A nanobody against a dihydrolipoyllysine-residue acetyltransferase from Kurthia zopfii

A phenylalanine on a beta strand gives this site its character, offering an aromatic face among charged and polar neighbours. The target is the dihydrolipoyllysine-residue acetyltransferase component of the pyruvate dehydrogenase complex from Kurthia zopfii, or possibly just part of it. All structures here are computed, and each effect comes from comparing predicted interfaces, with nothing measured.

Target sequence: MTFQIKMPRLGLFMKEGKVAEWYKSIGEYVESGETICLVTNGTHFCEIVSNFDGYVCTMVNMDEVTPVQSVIVELDDKPVQMDTAEEYYIEIAPHQFQLITPIAKKMAQKYKIDVSTLIGSGEGGEITKNDVRHVIDQIEAAT

Starting nanobody: DVQLVESGGGLVQPGGSLRLSCAASESISKYPLMAWYRQGPGEQRELVAVILKSGRTEYADSVKGRFTISRDNAKNMVYLLMSNLRPEDTAVYYCNRGDREPWGQGTQVTVSS

This is the structural model for those sequences.
Amino acid sequence: MTFQIKMPRLGLFMKEGKVAEWYKSIGEYVESGETICLVTNGTHFCEIVSNFDGYVCTMVNMDEVTPVQSVIVELDDKPVQMDTAEEYYIEIAPHQFQLITPIAKKMAQKYKIDVSTLIGSGEGGEITKNDVRHVIDQIEAAT
Amino acid sequence: DVQLVESGGGLVQPGGSLRLSCAASESISKYPLMAWYRQGPGEQRELVAVILKSGRTEYADSVKGRFTISRDNAKNMVYLLMSNLRPEDTAVYYCNRGDREPWGQGTQVTVSS
């Protein structure tokens, strides 16, 4: 059974926000009452506390513009198949994950590209093969 | 309840620098953020700078490039280094854990030509 947690409205006229910091990782078990992340609209910050017990299945990219009421994280009460879920994420800092296509992830790992500062051009801020190739081309042109 | 004591304010000329300090009565390392706010004469209190648990920082556009927030978790201190001060930076400055009670008394910064 999948449970969704959505971007809250932090202000009367707020249309969108972002996750400023993640405290949980893909596949990690979350107990009800635990803080999952910190969200912001640029002026207000709010801790997101889970009302569910479950494993983290999906999570939006940190800093990705996310509309109010859009899903920011999904939990499942059954263990996630880590190999499948993990292939679409890359850890950029402790507990800070970035959504990435499997091909882009393999390229970034092969060429040792630091994706922590990349803005993904894909849906939901996903880092794509083209985003990584652009960085590789820039590095090669500079050397 | 945490107690927050701001200090380091004063009167400075335009272009001057000040370093504000905030002493917390308890450990701040577990807070999701610490921030500096300011309130000018007749104005609403506004966010100036934020430092997250991870150490990541964010700034209001009006102070970006001129102000630097930092913290020392071992000493339970938060700092605001203000450079190239302008008359519009005149305000009472407060540190806070994210627009939450309690607030300190703040420290007055006055930039006068």

Numbering runs sequentially along each chain and follows no antibody scheme. The phenylalanine is target F45, and the nanobody meets it with L33 of CDR1 and V50 of CDR2. The rest of the CDR2 contacts reach target K18, A20, E21 and D63, while framework L47 rests on target T43 and R100 of CDR3 forms a salt bridge with target E47. Each mutant is compared with the reference, the best design up to that point.

E58W, in CDR2, leaves predicted binding about where it was. The glutamate forms a salt bridge with target K18 but also sits near the like charge of D63. Tryptophan gives up both, lying against target G42, T43 and F45 and hydrogen bonding to the G42 backbone, while nanobody L47 shifts from T43 to F45. Gains and losses seem to cancel, and the reference keeps E58.

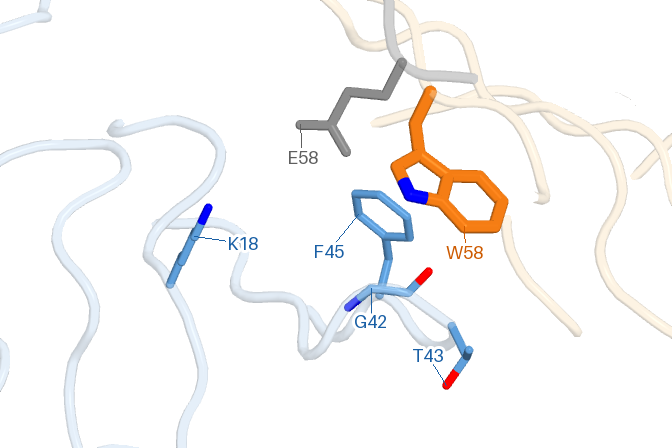
E58W with target K18, G42, T43 and F45, showing the old side chain in gray, the new one in orange and target residues in blue. The close-ups each come from a single predicted structure, whose polar contacts are dashed; the text goes by what most predictions agree on, which may be fewer bonds.

The CDR2 mutant S54N is predicted to bind far more weakly. The serine holds target E21 through both its backbone and its hydroxyl, whereas with asparagine the nanobody cannot be placed reliably. Asparagine can donate hydrogen bonds too, but presumably its longer side chain does not suit this close approach to the carboxylate.

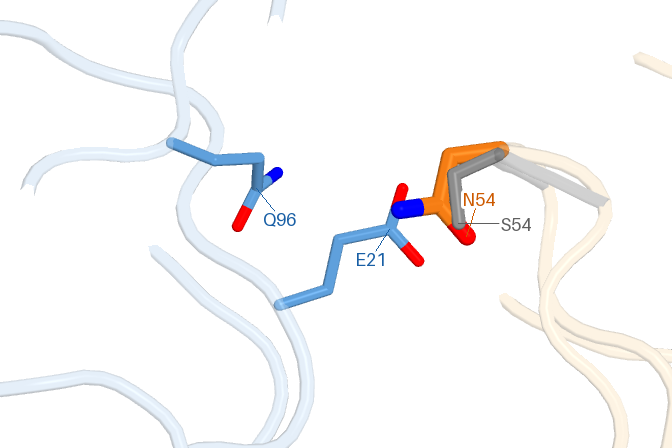
S54N laid onto the earlier design's pose, with target E21 and Q96.

R56L, also in CDR2, weakens predicted binding sharply. Although it lies near the positive charge of target K18, the arginine forms a salt bridge with D63 and a hydrogen bond to the A20 backbone. A leucine side chain can make neither, which may be why no dependable complex emerges.

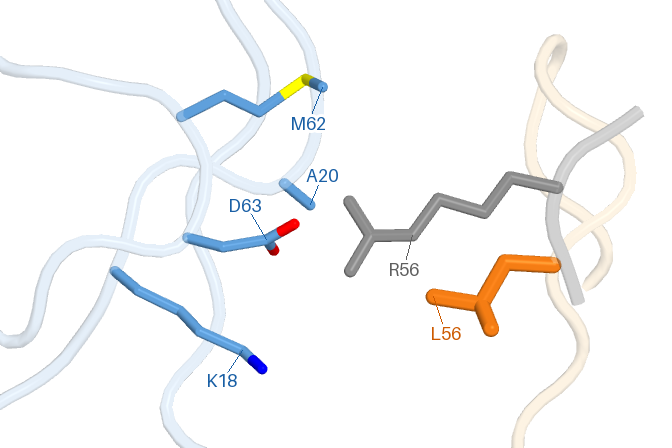
R56L with target K18, A20, M62 and D63.

With D99L, in CDR3, the nanobody is again predicted to bind much more weakly. The aspartate only grazes target H44, and the mutant's position on the target is uncertain. So faint a contact does not explain so large a loss; the acidic group may matter to the loop or its polar surroundings.

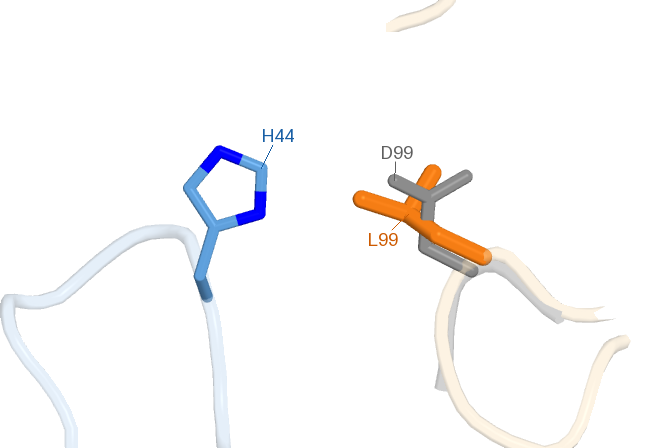
D99L laid onto the earlier design's pose, with target H44.

D99E is predicted to bind more tightly and becomes the reference. Glutamate keeps the charge and adds a methylene, turning the marginal contact with target H44 into a hydrogen bond. Together with the leucine result, this suggests that the position needs a carboxylate and benefits from extra reach.

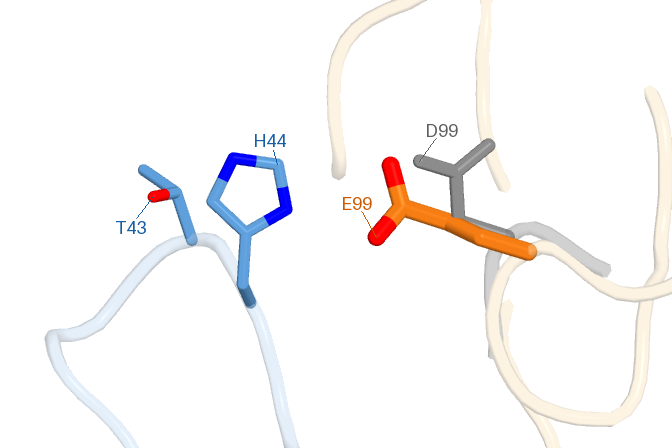
D99E with target T43 and H44.

For L52I, in CDR2, the prediction is much weaker binding. The leucine lies against target A20 and E21, but its isomer yields no trustworthy arrangement of the complex. Since the two are equally large and similarly hydrophobic, shape is the likely cause: isoleucine branches right beside the backbone.

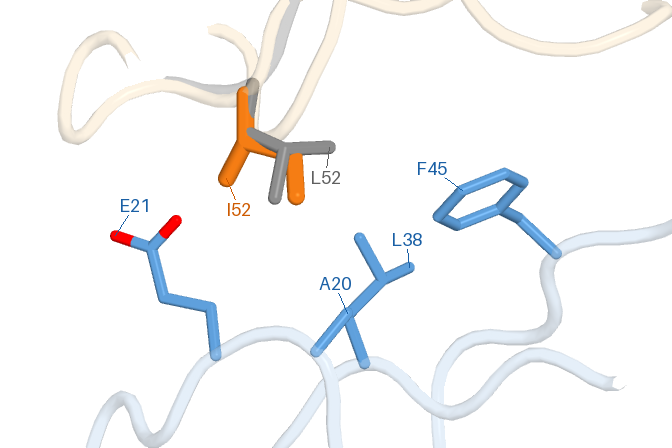
L52I with target A20, E21, L38 and F45.

P32I, in CDR1, is predicted to bind more weakly. Isoleucine keeps the proline's contacts with target L38 and E47 and extends to Y23 and T35. In CDR2, however, L52 moves from target A20 to L38, and S54 loses its backbone hydrogen bond to E21. The added contact appears to come at the neighbouring loop's expense.

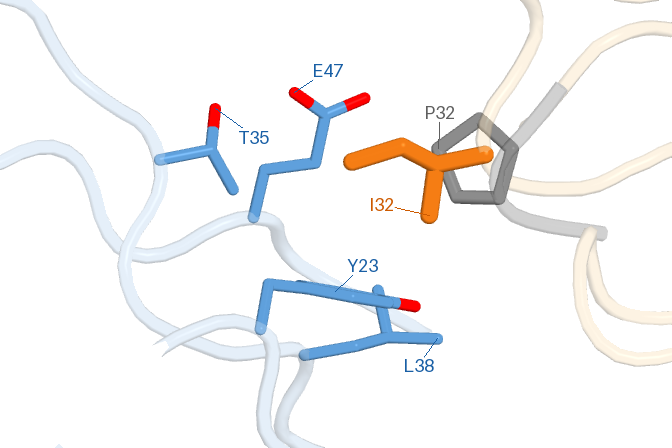
P32I with target Y23, T35, L38 and E47.

Next door, L33F lowers predicted affinity. Phenylalanine touches the same target residues as leucine, L38 and F45, and nanobody L52 even gains contact with F45. These contacts do not account for the decline, though a rigid ring may fit the patch less comfortably.

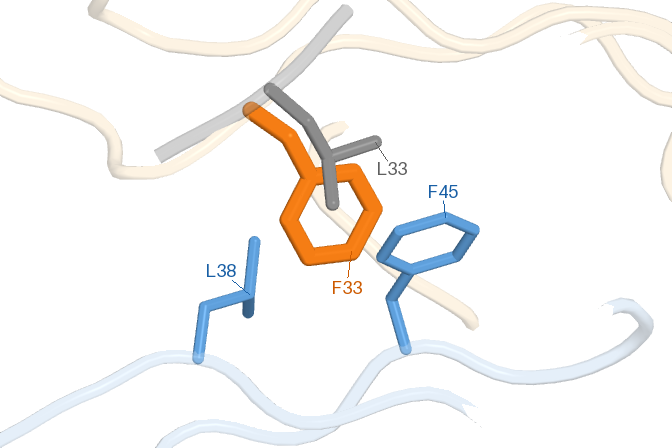
L33F with target L38 and F45.

S54G brings a steep fall in predicted binding, and the model no longer settles on a complex. Glycine removes the hydroxyl that bonds to target E21 and makes the backbone more flexible. With both a larger and a smaller residue faring badly, the position seems to need a short side chain that donates a hydrogen bond.

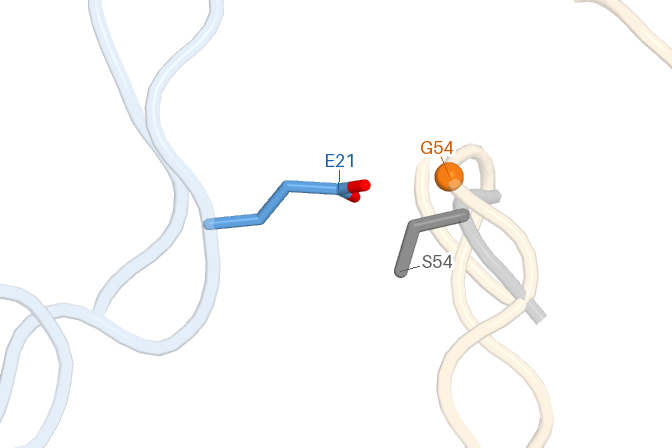
S54G with target E21.

R56V is predicted to bind far more weakly, with no reliable placement of the nanobody. In this reference the arginine lies along target M62 as well as bonding to D63 and the A20 backbone. Valine, like leucine, is short and nonpolar by comparison, so the long arm and charged tip are probably what count.

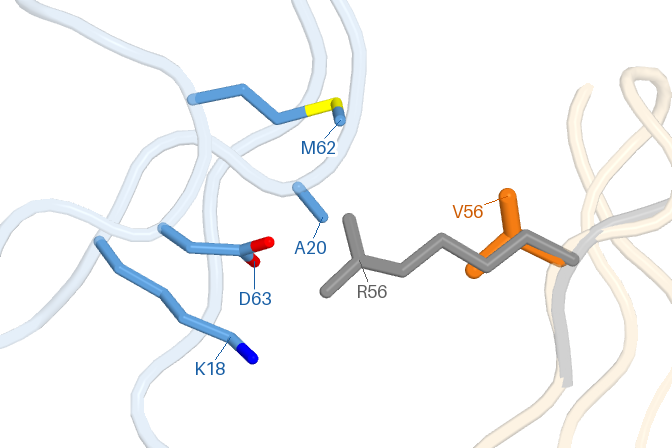
R56V laid onto the earlier design's pose, with target K18, A20, M62 and D63.

The P32S mutant is predicted to bind more tightly, and it takes over as the reference, carrying D99E with it. Serine retains the proline's contacts with target L38 and E47 and adds hydrogen bonds to Y23 and E47. CDR2 gains as well: L52 reaches target F45, and the K53 backbone bonds to E21. The benefit could come from the hydroxyl, from a less constrained backbone, or from both.

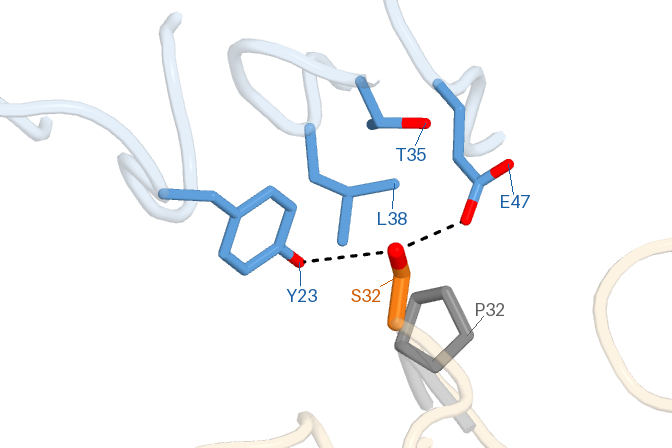
P32S with target Y23, T35, L38 and E47.

On this new reference, L52I is still predicted to bind much more weakly, though now there is a complex to inspect. Leucine spans target A20, E21 and F45, whereas isoleucine keeps E21, picks up L38 and loses A20 and F45. That supports the idea that leucine's shape lets it bridge the two sides of the site.

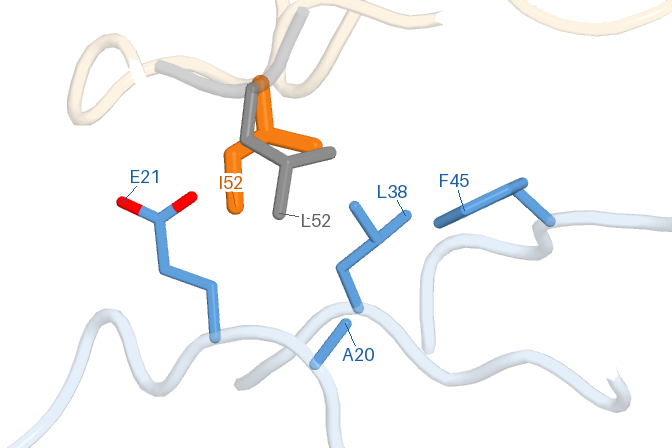
L52I on the serine-32 background, with target A20, E21, L38 and F45.

V50A, in CDR2, tightens predicted binding and joins P32S and D99E in the reference. Alanine still touches target F45 despite being smaller. Around it, nanobody E58 now meets F45, L52 adds target L38, and R56 lies against M62, a contact also seen in an earlier model. Trimming the valine plausibly lets the loop settle closer around the aromatic ring.

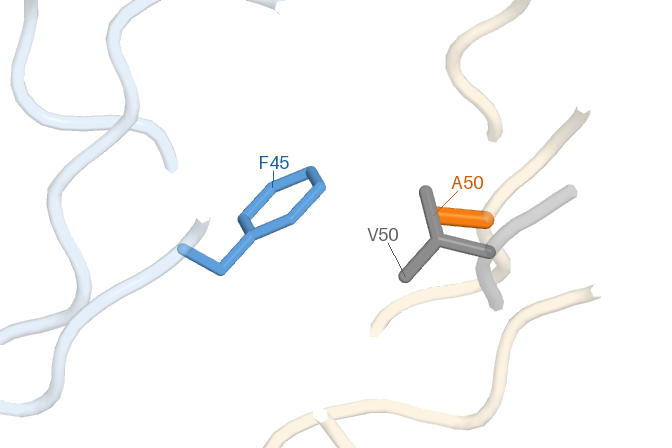
V50A with target F45.

Weaker binding is predicted for K53T, in CDR2. Lysine and threonine both hydrogen bond to target E21 through the backbone, so the contacts offer no explanation. Losing a positive charge near that glutamate could contribute, as could threonine's different backbone preferences.

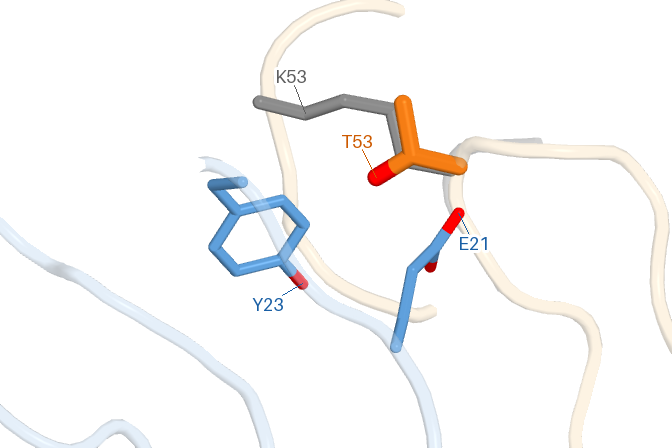
K53T with target E21 and Y23, the old binder laid onto the new pose.

L52P is predicted to bind far more weakly, and its docking is uncertain. By now the leucine touches target A20, E21, L38 and F45. Proline is too short to cover that span and restricts the backbone, so, like isoleucine, it probably cannot reproduce leucine's fit.

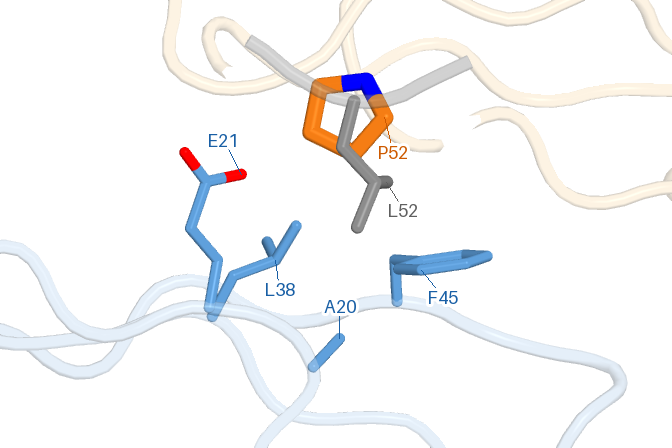
L52P with target A20, E21, L38 and F45.

S32Y makes little difference to predicted binding, and the reference keeps serine. Tyrosine gives up the hydrogen bonds to target Y23 and E47 and the contact with L38, resting instead against Y23, T35 and E47. Neither small size nor those bonds can therefore be essential. Its broad surface may compensate, and like serine it avoids the backbone restrictions of proline and isoleucine.

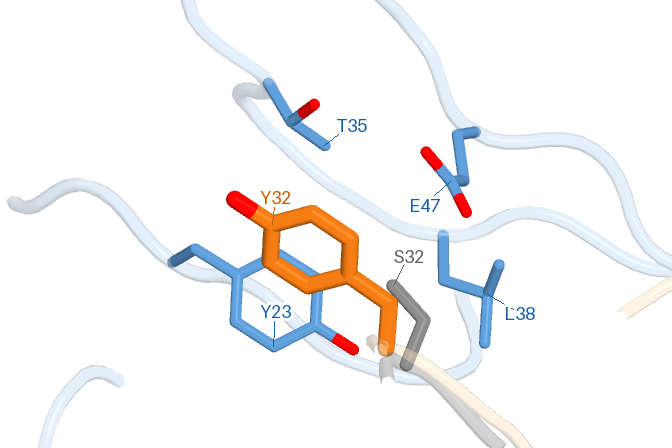
S32Y with target Y23, T35, L38 and E47.

Repeated on the current reference, L33F is again predicted to bind more weakly. The ring still meets target L38 and F45, but nanobody S32 loses its hydrogen bond to Y23 and L52 loses contact with L38. The details differ from the earlier mutant, yet both results are consistent with phenylalanine being too bulky here.

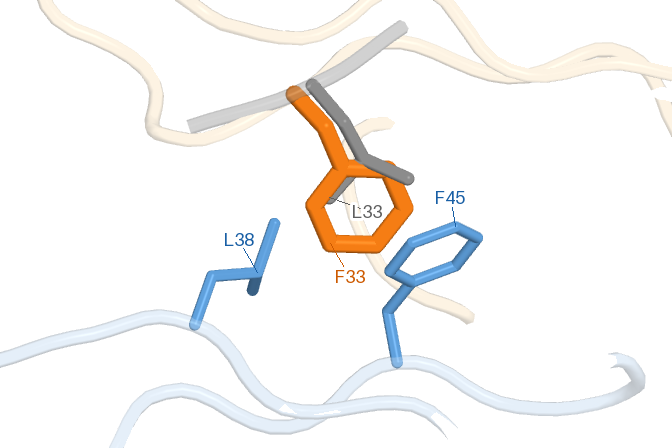
L33F on the serine-32, alanine-50 background, with target L38 and F45.

The best design overall is P32S/V50A/D99E. It is predicted to bind far more tightly than the starting nanobody, and its interface is modelled with confidence.

Final nanobody: DVQLVESGGGLVQPGGSLRLSCAASESISKYSLMAWYRQGPGEQRELVAAILKSGRTEYADSVKGRFTISRDNAKNMVYLLMSNLRPEDTAVYYCNRGEREPWGQGTQVTVSS

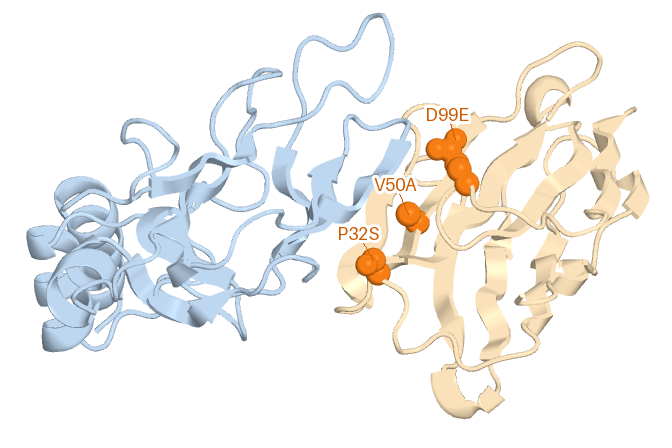
The whole final complex, with the target in pale blue, the nanobody in pale orange and the side chains that differ from the start as orange spheres.

What the predictions favor on this target is a closely fitted hydrophobic centre with well-placed polar groups around it. Target F45 and L38 are best met by leucines at nanobody positions 33 and 52, with a small alanine at 50 against F45. Around them, target E21 calls for serine at 54, supported by the backbone of K53; D63 and the A20 backbone call for arginine at 56; and H44 is best reached by glutamate at 99. Nanobody L47 and R100 also contact the target, but neither was varied.

There is latitude at position 32, where serine and tyrosine do about equally well, and at 58, where tryptophan can stand in for glutamate. The predictions argue against isoleucine or proline at 32 and 52, phenylalanine at 33, threonine at 53, asparagine or glycine at 54, and aliphatic replacements for the charges at 56 and 99. Extra hydrophobic bulk brings no predicted gain in any of these mutants; the gains come from smaller side chains at 32 and 50 and a slightly longer acid at 99.